Interviewer: An exposed isoleucine sits on a strand of our target, the prophage CP4-57 regulatory protein AlpA from Gammaproteobacteria, with acidic side chains nearby. A 71-residue minibinder is modelled against that surface.

The target sequence is: MKYYEFTLVAKGIEEYQDPIVEIGDDLIDAGVDDCIVVMRNNAVLLDFDRESISYMEATLSAIKQIEKITKLVVISIDAGQYIGLSDAAELSDMTRSALSKYSTGRRGDGTFPCPYLRVSGKTPLYDWAEVSEWLSSKRIIENELAQNARITSKINTSLKIRNRNELEEIKSITNQLLAS

The starting binder is: HPHVDAMAAFIVRLKALDLPPEDFKEELKKRIRKLNKGVHALGETPETKEALKQIARHADLAFHDYEQSKQ

Structure prediction before any mutation:
Amino acid sequence: MKYYEFTLVAKGIEEYQDPIVEIGDDLIDAGVDDCIVVMRNNAVLLDFDRESISYMEATLSAIKQIEKITKLVVISIDAGQYIGLSDAAELSDMTRSALSKYSTGRRGDGTFPCPYLRVSGKTPLYDWAEVSEWLSSKRIIENELAQNARITSKINTSLKIRNRNELEEIKSITNQLLAS
Amino acid sequence: HPHVDAMAAFIVRLKALDLPPEDFKEELKKRIRKLNKGVHALGETPETKEALKQIARHADLAFHDYEQSKQ
Repeated sequence: MKYYEFTLVAKGIEEYQDPIVEIGDDLIDAGVDDCIVVMRNNAVLLDFDRESISYMEATLSAIKQIEKITKLVVISIDAGQYIGLSDAAELSDMTRSALSKYSTGRRGDGTFPCPYLRVSGKTPLYDWAEVSEWLSSKRIIENELAQNARITSKINTSLKIRNRNELEEIKSITNQLLAS
Repeated sequence: HPHVDAMAAFIVRLKALDLPPEDFKEELKKRIRKLNKGVHALGETPETKEALKQIARHADLAFHDYEQSKQ
């Protein structure tokens, strides 16, 4: 057992008159005493410090608990998914300069993941799960960091698909993409 | 309740350090863990449940006010 820190982003603040107090009380009444409730930009942030057997169990159990005991709907784990190299440097505890050298092939073996979005822009965005997995494969960061990044990516994809009733449309698009 | 009083006093001292909001939040989480362990050791009673609520309320409101003061 160890402690996992993560932030859940949730919507539904409008269901409450005094959200900070009411959500906090709901959590304690249900035995959830391991997070700080934060309000920002019409979102509720739930900053957990959860003891668990794994990152996956910690995050999934927290999401399920929040949705069972509050009026909130969790929409994501706030841990980065498509990020610039400055954010990647912070997440990996590396310098921006070191990551930039890997990204251009000036350092390493030239296999650093390519950007995923805004590739021609001033701040190209990378898939953090791919970057962290690459860094781990080169033994630059701990494997757990990469494993958690991939778990976050999978959970966020799952939350996105269920939230907009988009599953049928996504299935249709996916079937078209798979068809030769 | 002594653990609630301890939380309130801790928040005053923590604000005086003028930390960045993320560091302030991290210190709150560490203190909550310690105080909650102390409260749970006293057993599950209406009084200990109320103490846990007050610790959480102090932390939630303190971070909200602190973060806004830094914007």

How do they meet?

Designer: The binder's second helix lies across that isoleucine, the target's Ile36, and its third runs alongside the target's Ile20, Val21 and Ile28. All structures and changes in binding here are computed, and none is confirmed by measurement. Each variant is compared with the baseline, the best design so far.

Interviewer: After Leu28Trp, in the second helix, does the binder hold the target more or less avidly?

Designer: Much less avidly, the prediction says. The binder's Leu28 rests against the target's Ile36, and with tryptophan the model finds no reliable placement for the binder. The large, rigid ring probably cannot fit the space that leucine fills.

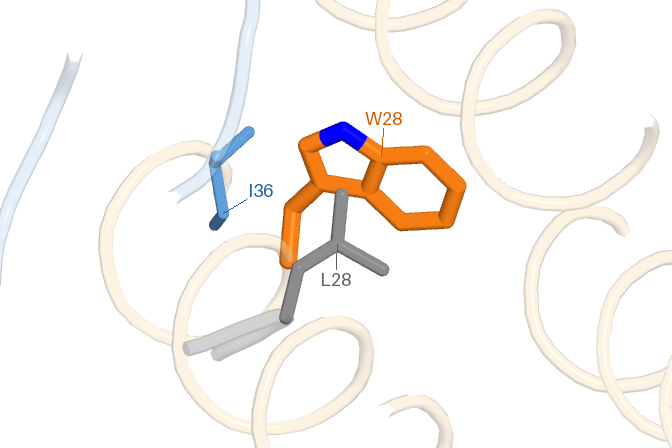
Leu28Trp beside the target's Ile36, with the old side chain in gray, the new one in orange and target residues in blue. Each close-up shows one of several predicted models, with close polar atoms joined by dashes; the discussion ignores those that don't recur across predictions.

Interviewer: Does Ala56Leu, in the third helix, do anything to binding?

Designer: Yes, it is predicted to weaken it greatly. Both alanine and leucine touch the target's Ile28, but the binder's Leu61 now loses the target's Ile20. I infer that the extra bulk nudges the helix away, at a cost further along.

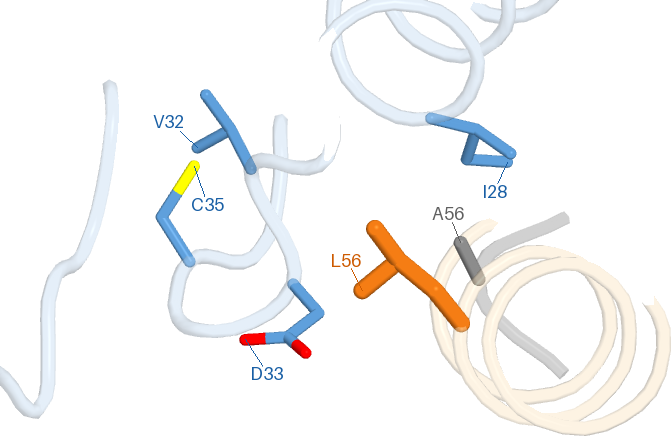
Ala56Leu with the target's Ile28, Val32, Asp33 and Cys35.

Interviewer: Would you expect Arg33His, in the second helix, to loosen the binder's hold?

Designer: Yes, the modelled hold loosens sharply. Arginine lies against the target's Tyr3 and forms a salt bridge with its Asp49. Histidine, shorter and mostly uncharged, loses the bridge and only grazes Tyr3. The binder's Leu28 also parts from the target's Ile36.

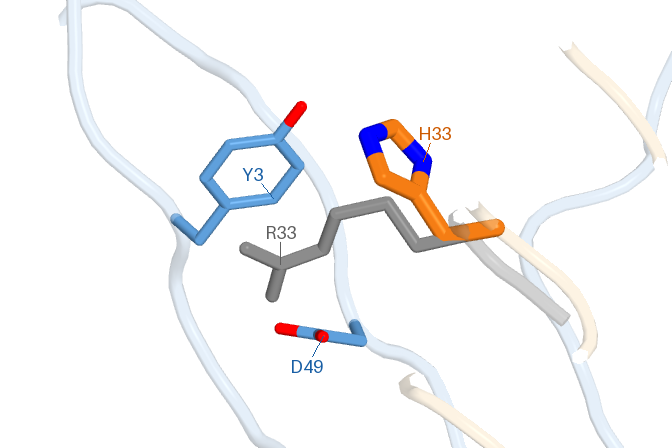
Arg33His with the target's Tyr3 and Asp49.

Interviewer: Where does Arg33Leu stand relative to the baseline?

Designer: Far behind in predicted binding, with no dependable docking. Leucine could in principle offer the target's Tyr3 a hydrophobic surface, but it has no charge to answer Asp49.

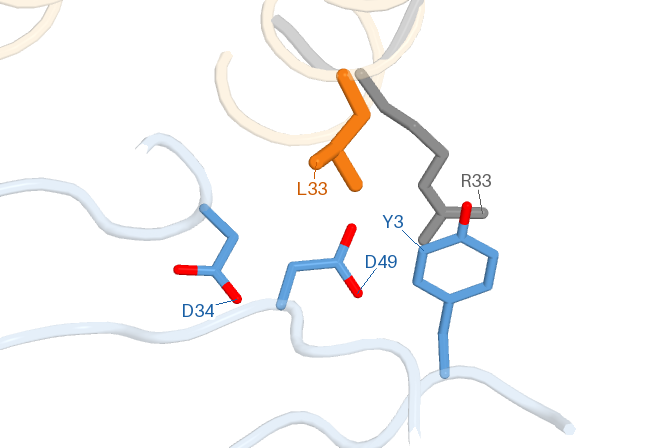
Arg33Leu, laid onto the earlier design's pose, with the target's Tyr3, Asp34 and Asp49.

Interviewer: Does Lys29Asn, in the same helix, improve complementarity?

Designer: No, computed binding worsens greatly, and the binder's position becomes uncertain. Lysine pairs with the target's Glu5 while lying against its Ile36 and Asp49. A long hydrocarbon stem with a positive tip suits that mixed surface, and asparagine offers neither.

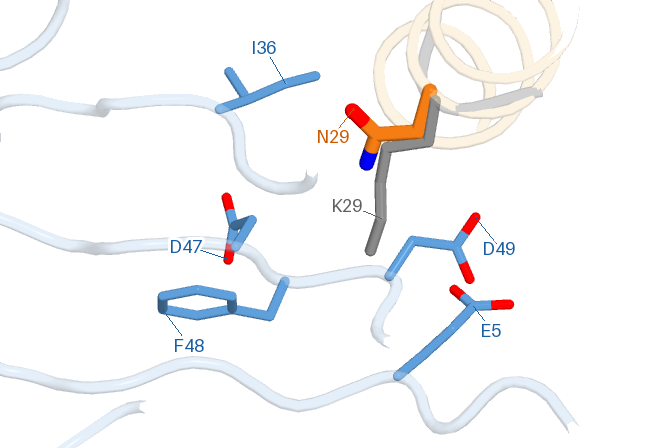
Lys29Asn, overlaid on the earlier design's pose, with the target's Glu5, Ile36, Asp47, Phe48 and Asp49.

Interviewer: What is the impact of His64Glu, in the third helix?

Designer: Predicted binding strength falls steeply, and no convincing complex emerges. Histidine's ring leans on the target's Ile20. A carboxylate is probably a poor partner for that hydrophobic side chain, especially on a surface already rich in acids.

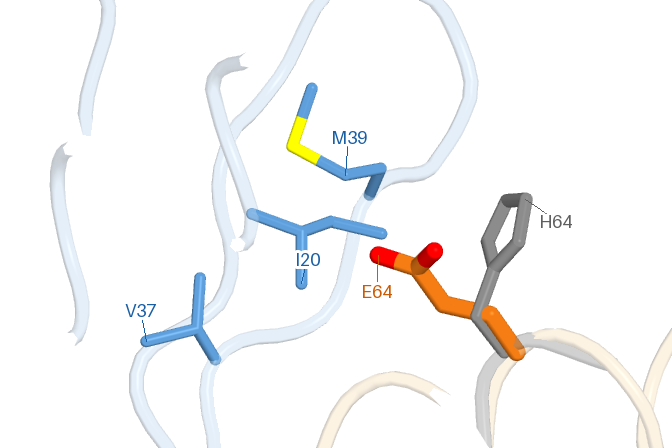
His64Glu, laid onto the earlier design's pose, with the target's Ile20, Val37 and Met39.

Interviewer: With Leu52Ile, also in the third helix, is binding more or less avid?

Designer: Far less avid, going by the model, which cannot settle on a placement. Leucine nestles against the target's Ile28. Isoleucine is just as hydrophobic but branches closer to the backbone, which may spoil the fit or suit the helix less well.

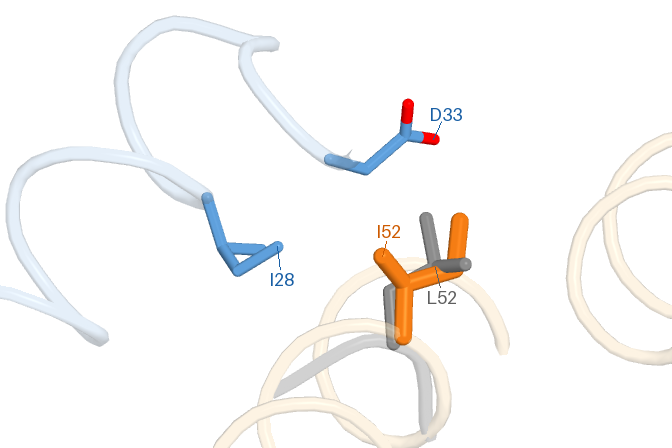
Leu52Ile, overlaid on the earlier design's pose, with the target's Ile28 and Asp33.

Interviewer: Does Arg33Met make any difference?

Designer: Yes, it weakens predicted binding severely and leaves the docking unresolved. Methionine keeps much of arginine's length and flexibility, but cannot form its salt bridge with the target's Asp49. Histidine, leucine and methionine all lack a dependable positive charge, so that charge probably matters here.

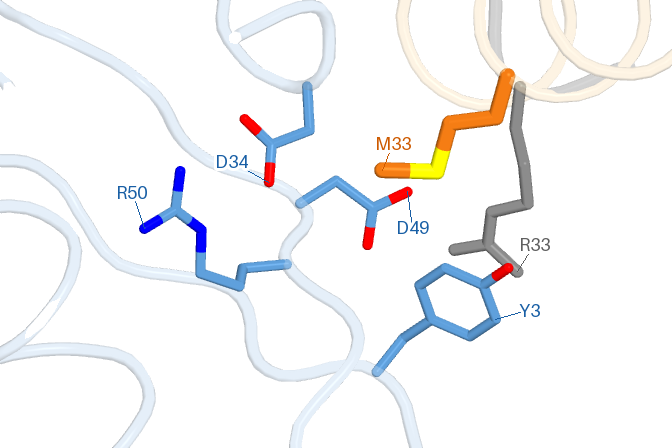
Arg33Met, laid onto the earlier design's pose, with the target's Tyr3, Asp34, Asp49 and Arg50.

Interviewer: Would you expect Arg57Lys, in the third helix, to loosen the hold?

Designer: Yes, it loosens greatly in the prediction, with no trustworthy arrangement of the chains. Arginine covers the target's Val21 and bridges to its Asp25. Lysine keeps the charge, so arginine's greater reach or its flat, hydrogen-bonding head may be what counts.

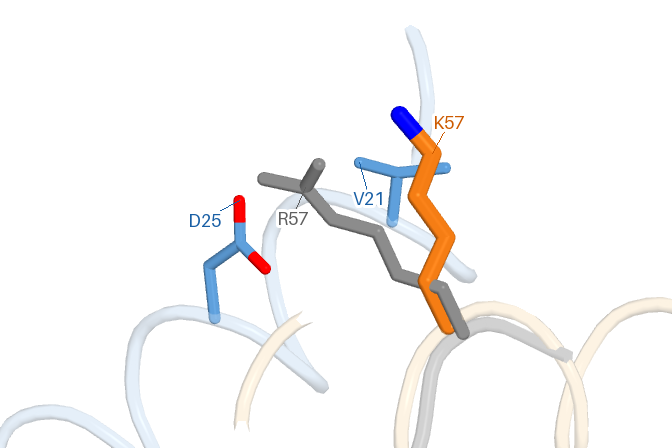
Arg57Lys, overlaid on the earlier design's pose, with the target's Val21 and Asp25.

Interviewer: Where does Arg31Met, in the second helix, stand against the baseline?

Designer: Far behind, as computed, and without a reliable placement. The binder's Arg31 has no lasting contact with the target, so the contacts don't explain this. It may help support the binder's own fold.

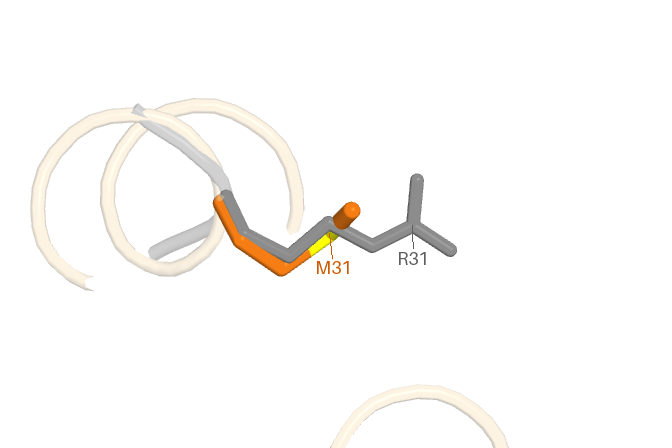
Arg31Met, laid onto the earlier design's pose, with no target residue near enough to be drawn.

Interviewer: Does Leu42Glu, in that same helix, improve the match with the target?

Designer: Yes, predicted binding improves greatly, and this variant becomes the baseline. Neither leucine nor glutamate touches the target consistently, so the contacts offer no explanation. Glutamate might suit a solvent-facing spot or steady the helix, but that is conjecture.

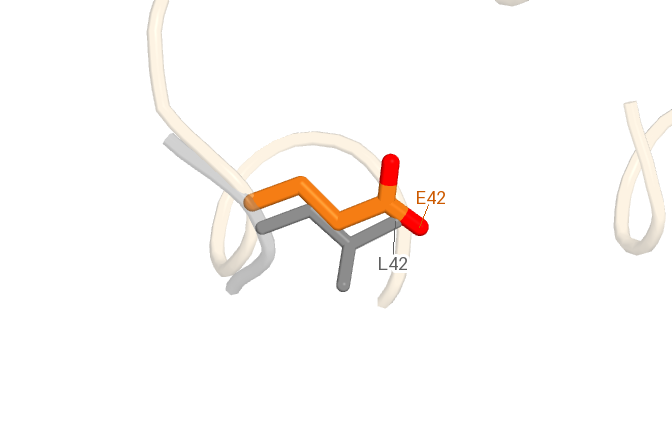
Leu42Glu, with no target residue near enough to be drawn.

Interviewer: With Glu42 carried forward, how does Lys25Asn, in the second helix, affect binding strength?

Designer: It decreases sharply in the model, and the docking becomes uncertain. Lysine lies along the target's Asp47 and forms a salt bridge with it. Asparagine is neutral and probably too short to replace that contact.

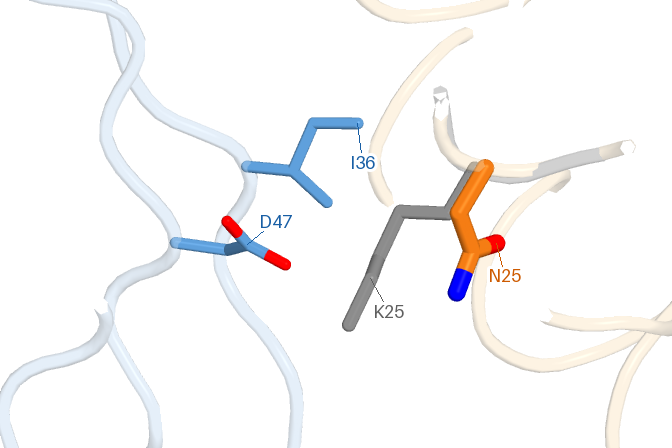
Lys25Asn, overlaid on the earlier design's pose, with the target's Ile36 and Asp47.

Interviewer: After Phe63Arg, in the third helix, does the binder hold on more or less avidly?

Designer: Much less avidly, the calculation suggests, with no clear bound arrangement. Phenylalanine sits against the target's Val38. Although the target is acidic, this patch is hydrophobic, and a charged group is probably costly to bury there.

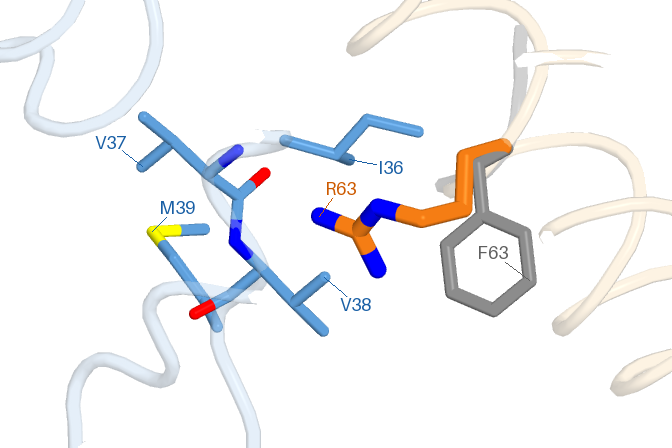
Phe63Arg, laid onto the earlier design's pose, with the target's Ile36, Val37, Val38 and Met39.

Interviewer: Does Asp60Asn, in the same helix, do anything to binding?

Designer: Yes, it strengthens predicted binding, and joins Glu42 in the baseline. Aspartate touches the target's Ile20, Ile36 and Val37 and hydrogen-bonds to Val37's backbone. Asparagine keeps both the bond and the contact with Val37, while giving up the isoleucines. Elsewhere, the binder's Lys37 gains a hydrogen bond to the target's Tyr3, and its Leu61 reaches the target's Val21. A neutral amide is probably easier to bury among hydrophobic residues, and it can donate hydrogen bonds as well as accept them.

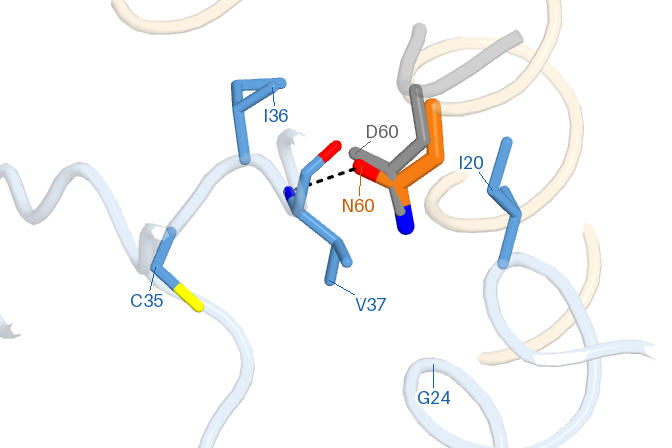
Asp60Asn with the target's Ile20, Gly24, Cys35, Ile36 and Val37.

Interviewer: Would you expect Glu26Asn, in the second helix, to loosen the hold?

Designer: No, the predicted hold is about the same, so the baseline keeps glutamate. Glu26 sits near the target's Glu5 and Asp47, like charge against like. Asparagine removes that repulsion and only brushes Glu5, but the binder's Leu28 loses the target's Ile36. The effects may cancel.

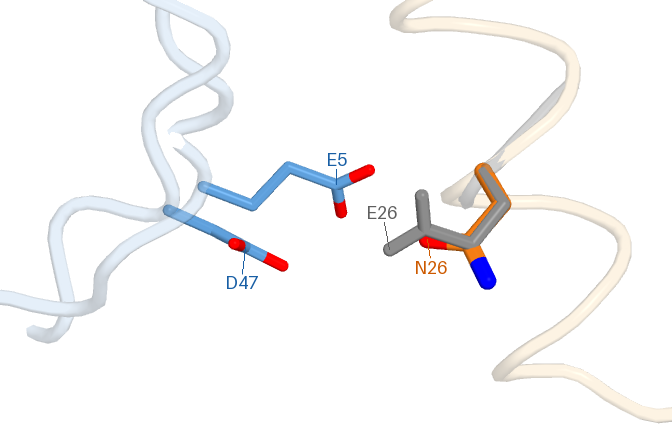
Glu26Asn with the target's Glu5 and Asp47.

Interviewer: Which design comes out best overall?

Designer: The one carrying Leu42Glu and Asp60Asn. It is predicted to bind far better than the start, with a confidently modelled interface.

Its sequence is: HPHVDAMAAFIVRLKALDLPPEDFKEELKKRIRKLNKGVHAEGETPETKEALKQIARHANLAFHDYEQSKQ

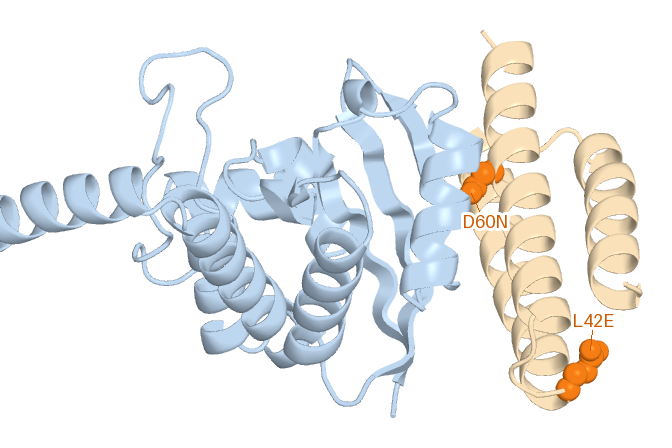
The final complex, with the target in pale blue, the binder in pale orange and the side chains that differ from the start as orange spheres.

Interviewer: What does this target want from a binder?

Designer: The predictions favor a snug hydrophobic center bordered by long, positive side chains. The binder's Leu28 and Ile32 cover the target's Ile36, while Leu52 and a small Ala56 meet its Ile28. The rings of the binder's Phe63 and His64 rest against the target's Val38 and Ile20, respectively. At binder position 60, a neutral amide is preferred for bonding to the target's Val37 backbone.

Around that center, the binder's Lys25, Lys29, Arg33 and Arg57 pair with the target's Asp47, Glu5, Asp49 and Asp25, respectively. Away from the interface, the models favor Glu42 and keeping Arg31, for reasons the contacts leave open. They disfavor extra bulk at binder positions 28 and 56, charged replacements for those rings, and shortening or neutralizing the salt-bridging residues. Even the conservative edits Leu52Ile and Arg57Lys are predicted to cost a great deal.